The surface covered by this antibody Fv lay on a ribosomal protein bL12 C-terminal domain-containing protein from Ascomycota. It comprised two helices, the short loop between them and a neighbouring strand, and it presented leucine side chains and exposed backbone bordered by charged residues.

Target sequence: MSFAAPSSGPSSSSAAAPPPAEEEEAAPAPAAKTLFTLKLESFEATSKPKIIKEVKSMLGLSLVDSKKFAESAPKVLREGVPKEEAEKMVKTFEALGGKVSME

Starting antibody: VH: EVQLVQSGAEVKKPGASVKVSCKASGYTLTGYAHHWVRQAPGQGLEWIGGIYVGVDIIKYRQKFQGRVTMTADTSTSTVYMELSSLRSEDTAVYYCARLNYYDSDDDDDDDGPVWGQGTLVTVSS VL: DVQVTQSPSSLSASVGDRVTITCRSSQSLDIDLGIKDLSWYLHKPGKAPQLLIYEVSNRASGVPDRFSGSGSGTDFTLTISSLQPEDFATYYCMQDLSTRITFGQGTKVEIK

A model of the two together, with the target as the first chain:
Amino acid sequence: MSFAAPSSGPSSSSAAAPPPAEEEEAAPAPAAKTLFTLKLESFEATSKPKIIKEVKSMLGLSLVDSKKFAESAPKVLREGVPKEEAEKMVKTFEALGGKVSME
Amino acid sequence: EVQLVQSGAEVKKPGASVKVSCKASGYTLTGYAHHWVRQAPGQGLEWIGGIYVGVDIIKYRQKFQGRVTMTADTSTSTVYMELSSLRSEDTAVYYCARLNYYDSDDDDDDDGPVWGQGTLVTVSS
Amino acid sequence: DVQVTQSPSSLSASVGDRVTITCRSSQSLDIDLGIKDLSWYLHKPGKAPQLLIYEVSNRASGVPDRFSGSGSGTDFTLTISSLQPEDFATYYCMQDLSTRITFGQGTKVEIK
Repeated sequence: MSFAAPSSGPSSSSAAAPPPAEEEEAAPAPAAKTLFTLKLESFEATSKPKIIKEVKSMLGLSLVDSKKFAESAPKVLREGVPKEEAEKMVKTFEALGGKVSME
Repeated sequence: EVQLVQSGAEVKKPGASVKVSCKASGYTLTGYAHHWVRQAPGQGLEWIGGIYVGVDIIKYRQKFQGRVTMTADTSTSTVYMELSSLRSEDTAVYYCARLNYYDSDDDDDDDGPVWGQGTLVTVSS
Repeated sequence: DVQVTQSPSSLSASVGDRVTITCRSSQSLDIDLGIKDLSWYLHKPGKAPQLLIYEVSNRASGVPDRFSGSGSGTDFTLTISSLQPEDFATYYCMQDLSTRITFGQGTKVEIK
């Protein structure tokens, strides 16, 4: 639900409506998901060094462990990531030739 | 405001154990490896070990194998290091650190390593 | 495990001097996929270590350009082109190629 219209869209007028149909409309937007789990799904074979470097940089693992991580894809990269950060990380991996899912 | 906040200074007798906590804020613990590094008086930095929460990666420097245990509690966003059979040479400042470096420019949300403030552990009789 | 050894263990220098610190690893860091992961840290008493250089030669965000790194194989160098008053500190190289990280012994840079 938008924060931008606090004074114009108050639910005060909808509170007087008894019809169930308005309550159907009044519940159309469940709370948007705010935290996401990022998973490295796959990557182009020619991009493997770049993906390993990004994994190492992102996770703080040794090079050997980062290689093992990438080679174990599909594998969860990070849980509980805010939407904007998650979208940025997906775009970063996609630019490198990796596929990352947000769920 | 990504940060690591460690528990306070400890004074211990030889033979005892110490458990140092390191609380992470501003990020999700399970997405990063966390490392413990100490510095004894007049000495350099010494890596003790590291833990990646959520995978089966826990590594200890060999000289600490058998005396150190690293654990994590994801519900409190805290990693722990416990060192047992303490000796006077274990007197040091103990740091926890997230050692990743992410080199994305312009989108700077603090891409560098994060270090705790350090915990002084003094072992004396 | 990979060991790293720094030299010198200490040095004295004046503001404006060029300072060179070396780090030698017990095995080549030029393995697998061409990724070299040797870092340099600055450490002052009472403060957390500060990353200066990562992947041999890349300056971390906010690090002045007087700091530079180079090297390959087993031999790596940190250079401070013109030493400043805030640069008197202890410097460490760090490798994380293997599953166990190691730091060099440190090089203390002192005012002459």

All structures and outcomes here came from prediction, and none from measurement. Numbering is sequential along each chain rather than by an antibody scheme. Antibody residues are marked heavy or light, and unmarked residues belong to the target. Each step altered the template, the best design up to that point.

If heavy p.Tyr52His were tested, it should come out far ahead of the starting template. In CDR-H2, the tyrosine had rested against Leu59 and Leu61 of the target. Histidine kept the Leu61 contact and hydrogen-bonded to the Leu59 backbone, suggesting that a compact polar ring fitted better beside the loop. Heavy Lys59 also gained a salt bridge to Asp65. This variant became the template.

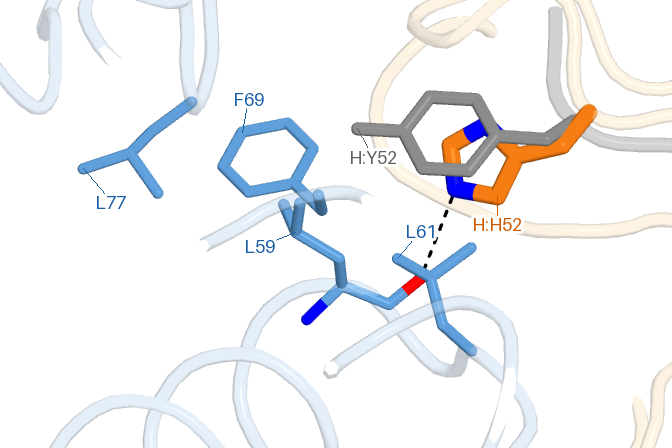
Heavy p.Tyr52His is shown with the old side chain gray, the new one orange, and target Leu59, Leu61, Phe69 and Leu77 blue. Dashes in these pictures mark polar contacts in a single prediction; a bond that most other predictions lack is treated as absent in the text.

As for heavy p.Gly31His + p.Lys59Arg, the antibody ended up with better predicted binding. Glycine in CDR-H1 had only grazed the target, whereas histidine lay against Arg78 and Val81 and formed hydrogen bonds with Arg78 and the Glu79 backbone. Heavy Arg59 preserved the bridge to Asp65, though close to the positive Lys68. The new hold on the strand was a plausible cause, but neither swap was tried alone. Both were carried forward.

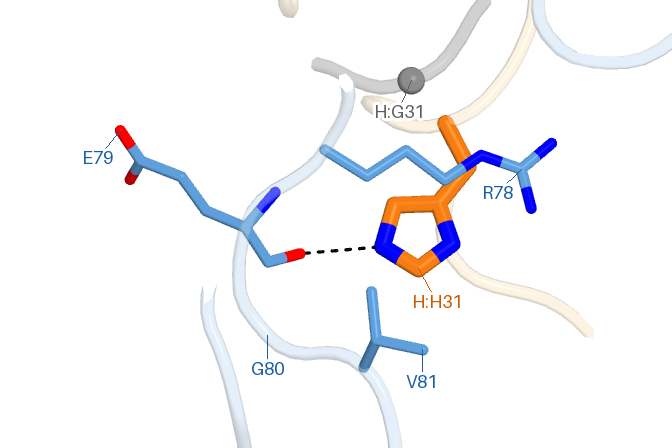
Heavy p.Gly31His is shown beside target Arg78, Glu79, Gly80 and Val81.

Heavy p.His52Val + light p.Leu33Trp + light p.Asp96Ile + light p.Ser98His made predicted binding far weaker. Heavy Val52 no longer reached Leu59, and light Ile96 in CDR-L3 could not replace the aspartate's salt bridge to Lys56. Light Trp33 traded Leu63 for Lys67, while light His98 retained a backbone hydrogen bond to Ser62. The lost polar contacts may have shared the blame, and the template stood.

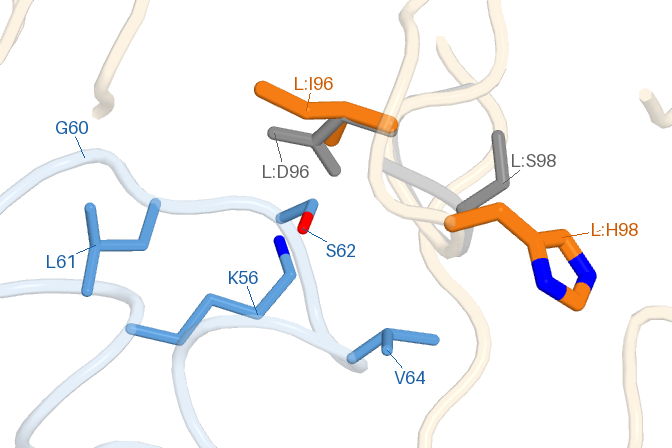
Light p.Asp96Ile + p.Ser98His appear with target Lys56, Ser62 and Val64.

On its own, heavy p.His52Arg was expected to come out far behind the template, and it was dropped. Arginine reproduced the histidine's contacts with Leu59 and Leu61, hydrogen bond included, but brought positive charge near Arg78. Heavy Ala33 also lost its backbone bond to Leu59. Repulsion or the longer side chain probably disturbed the fit.

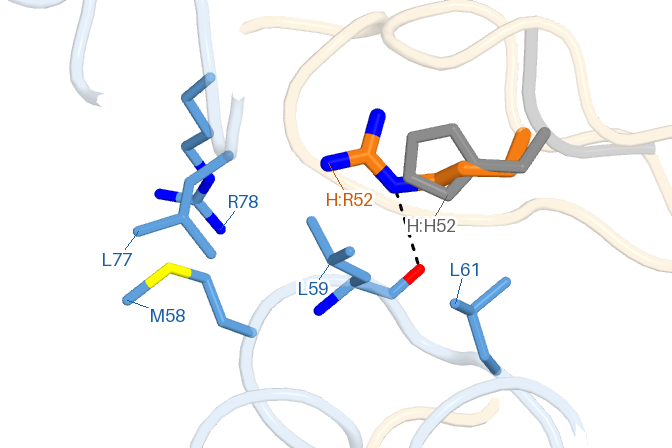
Heavy p.His52Arg is drawn among target Leu59, Leu61 and Arg78.

With heavy p.His31Lys, the antibody ended up binding far worse in the model. Lysine found a salt bridge to Glu85, but gave up Val81 and the Glu79 backbone and placed its charge beside Arg78. The new ion pair apparently could not repay the poorer match to the strand, and histidine stayed.

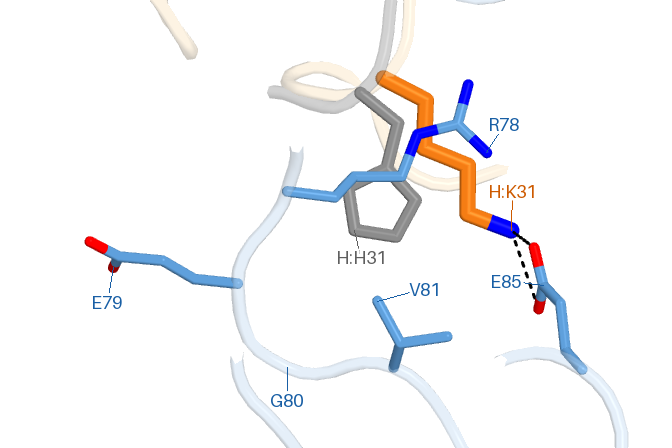
Heavy p.His31Lys is shown with target Arg78, Glu79, Val81 and Glu85.

Heavy p.His31Lys + p.Arg59Asn made computed binding far weaker. The lysine again sat near Arg78 without the histidine's bond to Glu79, and heavy Asn59 reduced the Asp65 salt bridge to a neutral hydrogen bond. Since lysine alone had already been costly, the asparagine's share remained unclear. Neither was kept.

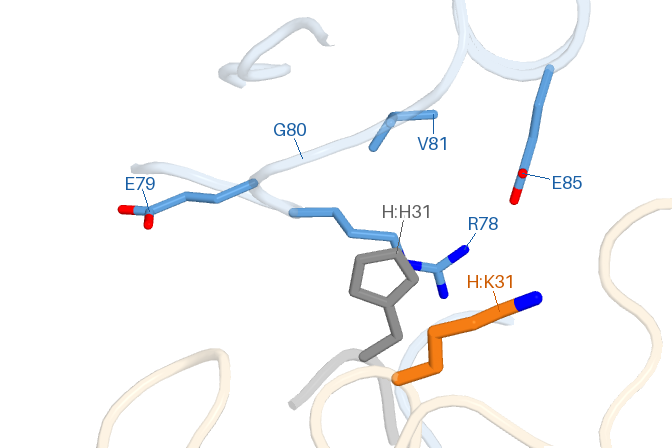
Heavy p.His31Lys, from the paired swap, appears beside target Arg78 through Val81 and Glu85.

If tested, heavy p.Val55Ala + heavy p.Asn100Ser + light p.Leu33Gln + light p.Thr99Asn should fall far behind the template. Heavy Ala55 largely withdrew from Leu61 and Phe69, and heavy Ser100 in CDR-H3 lost the asparagine's bond to the Ser57 backbone. Light Gln33 kept Pro49 but left Ile52 and Leu63, while light Asn99 released Val64. Shorter or more polar side chains seemed to have thinned the interface in several places, and the set was discarded.

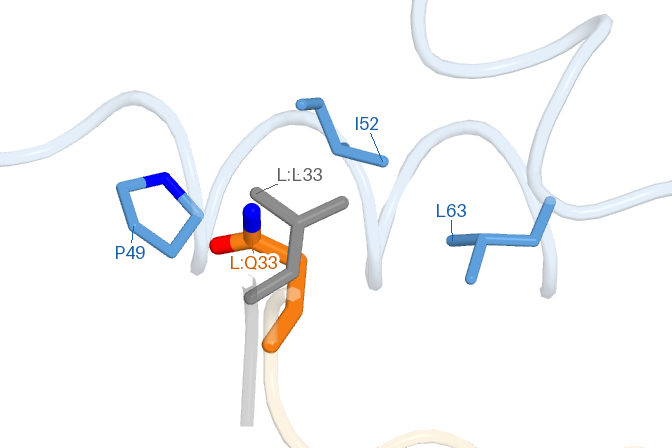
Light p.Leu33Gln is shown against target Pro49, Ile52 and Leu63.

As for heavy p.Tyr102Lys, the antibody was predicted to bind about as well as before. The CDR-H3 tyrosine had covered Ser57 and Met58 on a helix. Lysine kept Ser57 and paired with Glu54, perhaps offsetting the lost packing with a charge interaction. The template was unchanged.

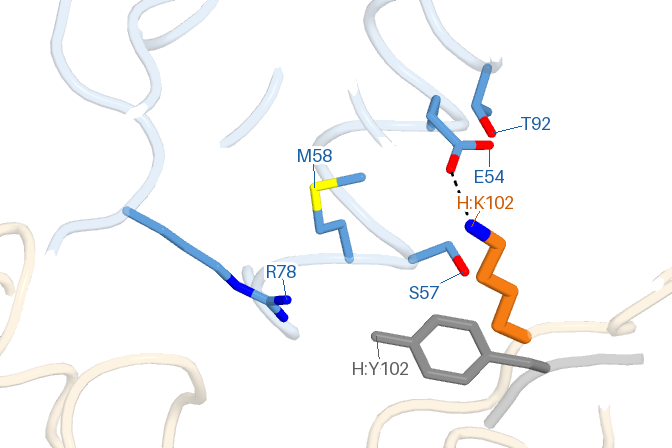
Heavy p.Tyr102Lys appears with target Glu54, Ser57 and Met58.

Heavy p.Tyr32Trp + heavy p.His52Trp + heavy p.Asp109Tyr + light p.Glu55Phe made modelled binding weaker. Heavy Trp32 lost touch with Arg78, and heavy Trp52 bonded to the backbone of Gly60 instead of Leu59, which heavy Ala33 also released. Light Phe55 in CDR-L2 lay against Lys53 and Lys56 but forfeited the Lys53 salt bridge. Heavy position 109 had little contact in either form. No single cause could be separated, and none of the swaps was retained.

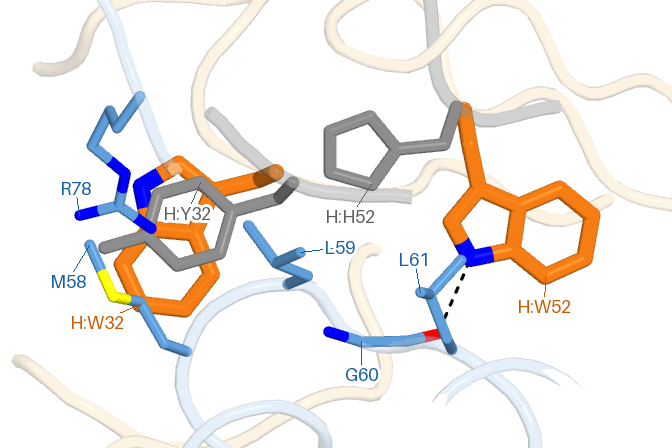
Heavy p.His52Trp + p.Tyr32Trp are drawn with target Leu59, Gly60, Leu61 and Arg78.

Heavy p.His31Asn + p.Ala33Tyr + p.His52Met + p.Asn100Thr was predicted to trail the template by a wide margin. Heavy Asn31 lost Val81, while heavy Met52 and heavy Thr100 lacked their predecessors' hydrogen bonds to the Leu59 and Ser57 backbones. Heavy Tyr33 set a large ring against Gly60 and Leu61. The antibody shifted on the target, possibly to accommodate that bulk, and the variant was set aside.

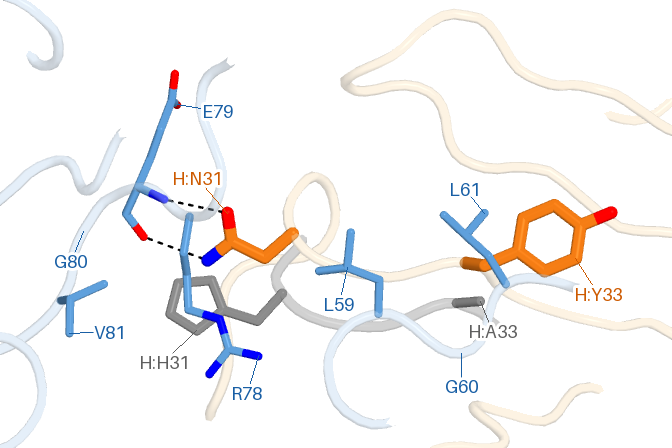
Heavy p.His31Asn + p.Ala33Tyr appear beside target Leu59 through Leu61 and Arg78 through Val81.

With heavy p.Tyr32Val + heavy p.His35Thr + heavy p.Asp107Gln + light p.Asp37Ser, the antibody ended up binding better in the prediction. Heavy Val32 gave up packing against Arg78, light Ser37 lost a salt bridge to Lys56, and heavy Thr35 and heavy Gln107 had no stable partner. Elsewhere, heavy Ala33 settled against Gly60 and light Thr99 against Asp65, but heavy His52 lost its hydrogen bond. The contacts did not readily explain the gain. All four swaps entered the template.

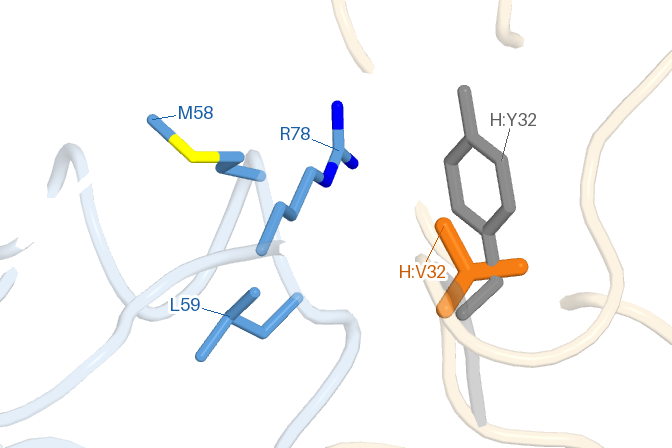
Heavy p.Tyr32Val is shown near target Met58, Leu59 and Arg78.

Light p.Leu97Val made no appreciable difference to predicted binding. Like leucine, valine touched Leu63 and formed backbone hydrogen bonds with Leu63 and Val64. Such main-chain pairing needs no particular side chain, which probably explained the tolerance. Leucine remained.

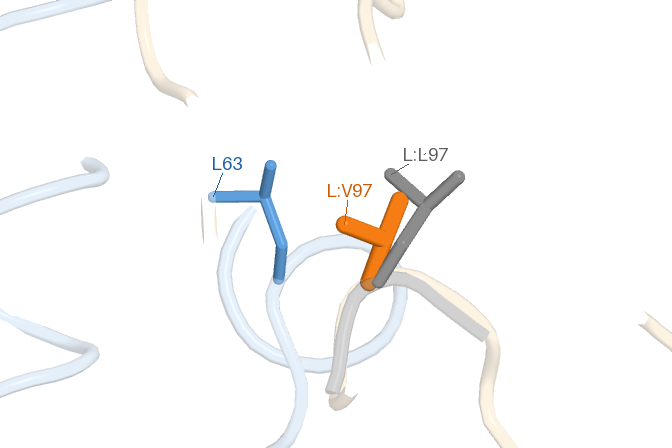
Light p.Leu97Val is drawn beside target Leu63.

If heavy p.Tyr101Phe + p.Tyr102Asp were tested, it should come out about level with the template. Heavy Phe101 kept its backbone bond to Ser57. Heavy Asp102 surrendered the tyrosine's contacts with Glu54 and Met58 and only brushed Ser57, implying that the ring had contributed less than its contacts suggested. The template stood.

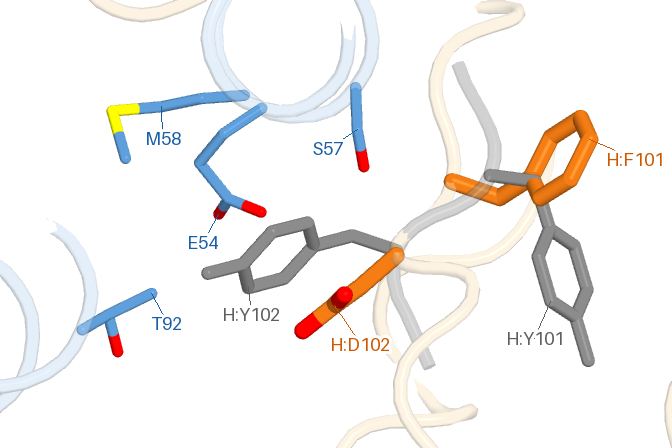
Heavy p.Tyr101Phe + p.Tyr102Asp appear with target Glu54, Ser57 and Met58.

As for heavy p.His31Gly + heavy p.Arg59Lys + light p.Leu97Gly + light p.Thr99Asp, predicted binding ended up worse. Heavy Gly31 held the strand only by a backbone bond to Arg78, although heavy Lys59 still paired with Asp65. Light Gly97 lost the backbone bonds to Leu63 and Val64, perhaps through added flexibility, and light Asp99 kept Val64 but left Asp65. Both chains had lost contacts, so either could have been responsible. The swaps were dropped.

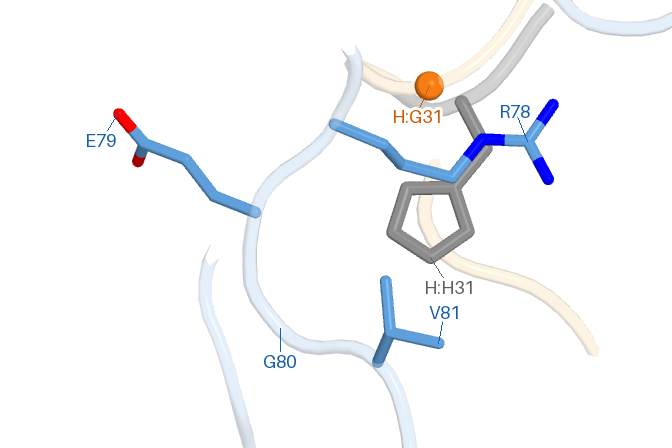
Heavy p.His31Gly is shown alongside target Arg78 through Val81.

Light p.Ser98Asp left computed binding essentially unchanged. Serine and aspartate alike merely skimmed Ser62 and Val64, so the added charge presumably had little to act on. Serine was retained.

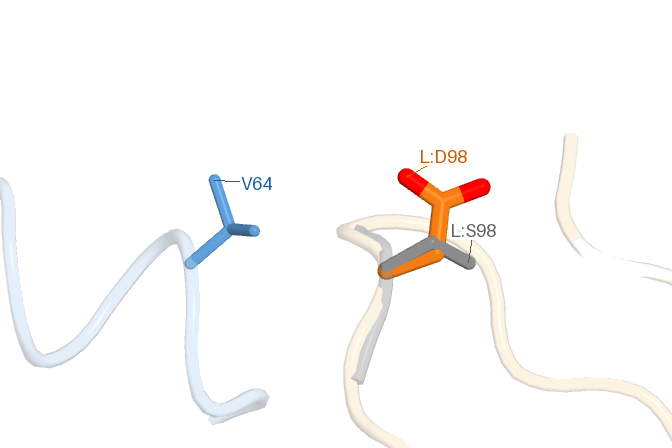
Light p.Ser98Asp is drawn near target Val64.

Heavy p.His31Asn + heavy p.His52Trp + heavy p.Tyr102Arg + light p.Leu97Trp was expected to land far behind the template. Heavy Asn31 lost Val81, heavy Trp52 left Leu59 for the Gly60 backbone, and heavy Asn100 released Ser57 and Gly60. Heavy Arg102 paired with Glu54 but approached Arg78. Light Trp97 preserved the backbone pairing, so suspicion fell mainly on the heavy swaps. Nothing from this step was kept.

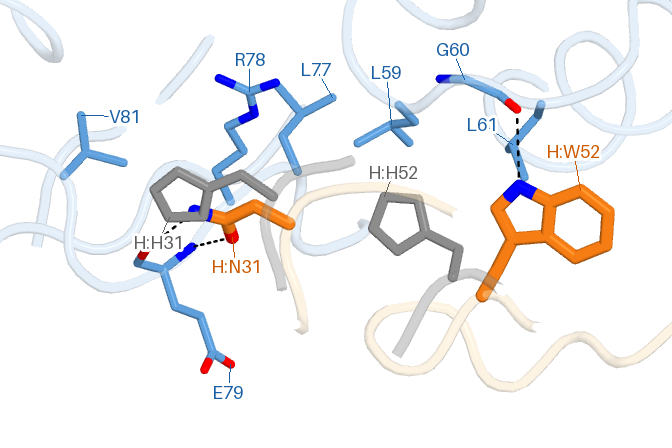
Heavy p.His31Asn + p.His52Trp appear with target Leu59, Gly60, Leu61, Arg78 and Val81.

With light p.Leu97Tyr + p.Ser98Phe, the antibody ended up binding about as well as before in the model. Light Tyr97 kept the backbone bonds and added packing against Val64, while light Phe98 made only glancing contact, as serine had. The extra aromatic surface seemed to earn little and was not adopted.

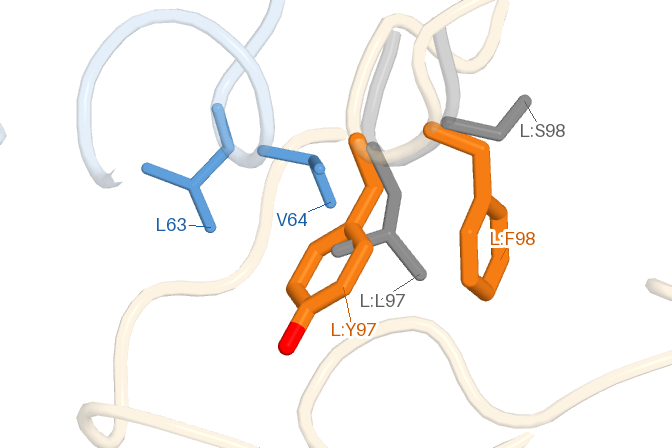
Light p.Leu97Tyr + p.Ser98Phe are shown beside target Leu63 and Val64.

Light p.Leu97Phe made predicted binding neither clearly stronger nor weaker. The ring extended the leucine's packing from Leu63 to Val64 with the backbone bonds intact, again suggesting that the main chain mattered more here than side-chain size. Leucine stayed.

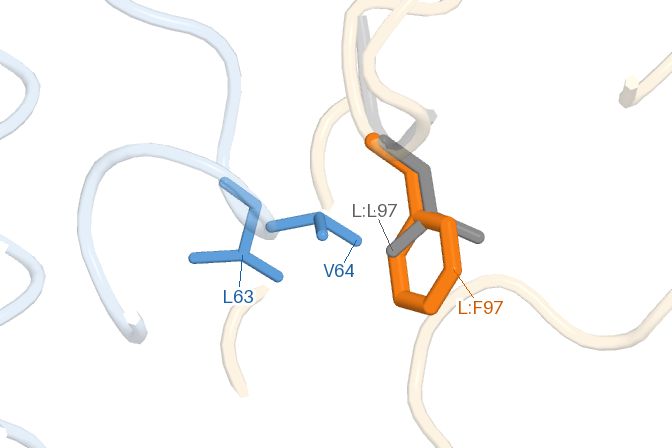
Light p.Leu97Phe is drawn against target Leu63 and Val64.

The best design overall carried heavy p.Gly31His + p.Tyr32Val + p.His35Thr + p.Tyr52His + p.Lys59Arg + p.Asp107Gln, together with light p.Asp37Ser. It was predicted to bind far better than the start, with a confidently modelled interface.

Its sequence: VH: EVQLVQSGAEVKKPGASVKVSCKASGYTLTHVAHTWVRQAPGQGLEWIGGIHVGVDIIRYRQKFQGRVTMTADTSTSTVYMELSSLRSEDTAVYYCARLNYYDSDDQDDDDGPVWGQGTLVTVSS VL: DVQVTQSPSSLSASVGDRVTITCRSSQSLDIDLGIKSLSWYLHKPGKAPQLLIYEVSNRASGVPDRFSGSGSGTDFTLTISSLQPEDFATYYCMQDLSTRITFGQGTKVEIK

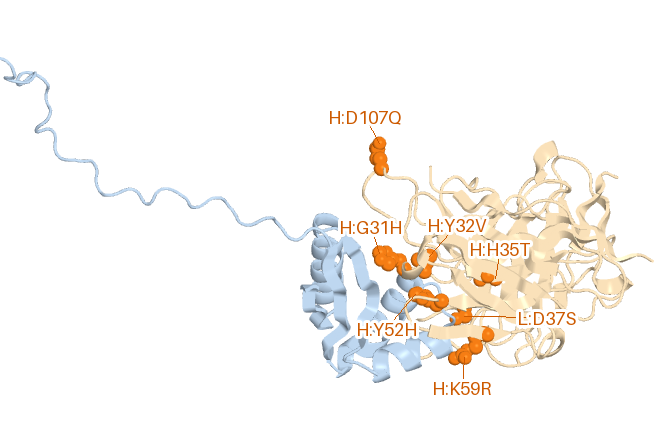
The whole final complex is shown with the target pale blue, the antibody pale orange, and side chains that differ from the start as orange spheres.

The predictions favored, above all, histidine at heavy 52, against Leu59 and Leu61, and at heavy 31, against the strand from Arg78 to Val81. Long positive side chains at these positions, both near Arg78, were the clearest things to avoid. Evidence from combined swaps, and therefore less certain, favored a small heavy Ala33 and a hydrogen-bonding heavy Asn100 beside the loop, with aliphatic heavy Val55 and light Leu33 on the flanking nonpolar patches.

The favored design also paired heavy Arg59 with Asp65, light Glu55 with Lys53 and light Asp96 with Lys56, although the bridge from light Asp37 appeared dispensable. Light 97 kept its backbone pairing with aliphatic or aromatic side chains but lost it with glycine. Heavy 102 and light 98 tolerated very different residues, so the predictions gave little reason to add bulk or charge there.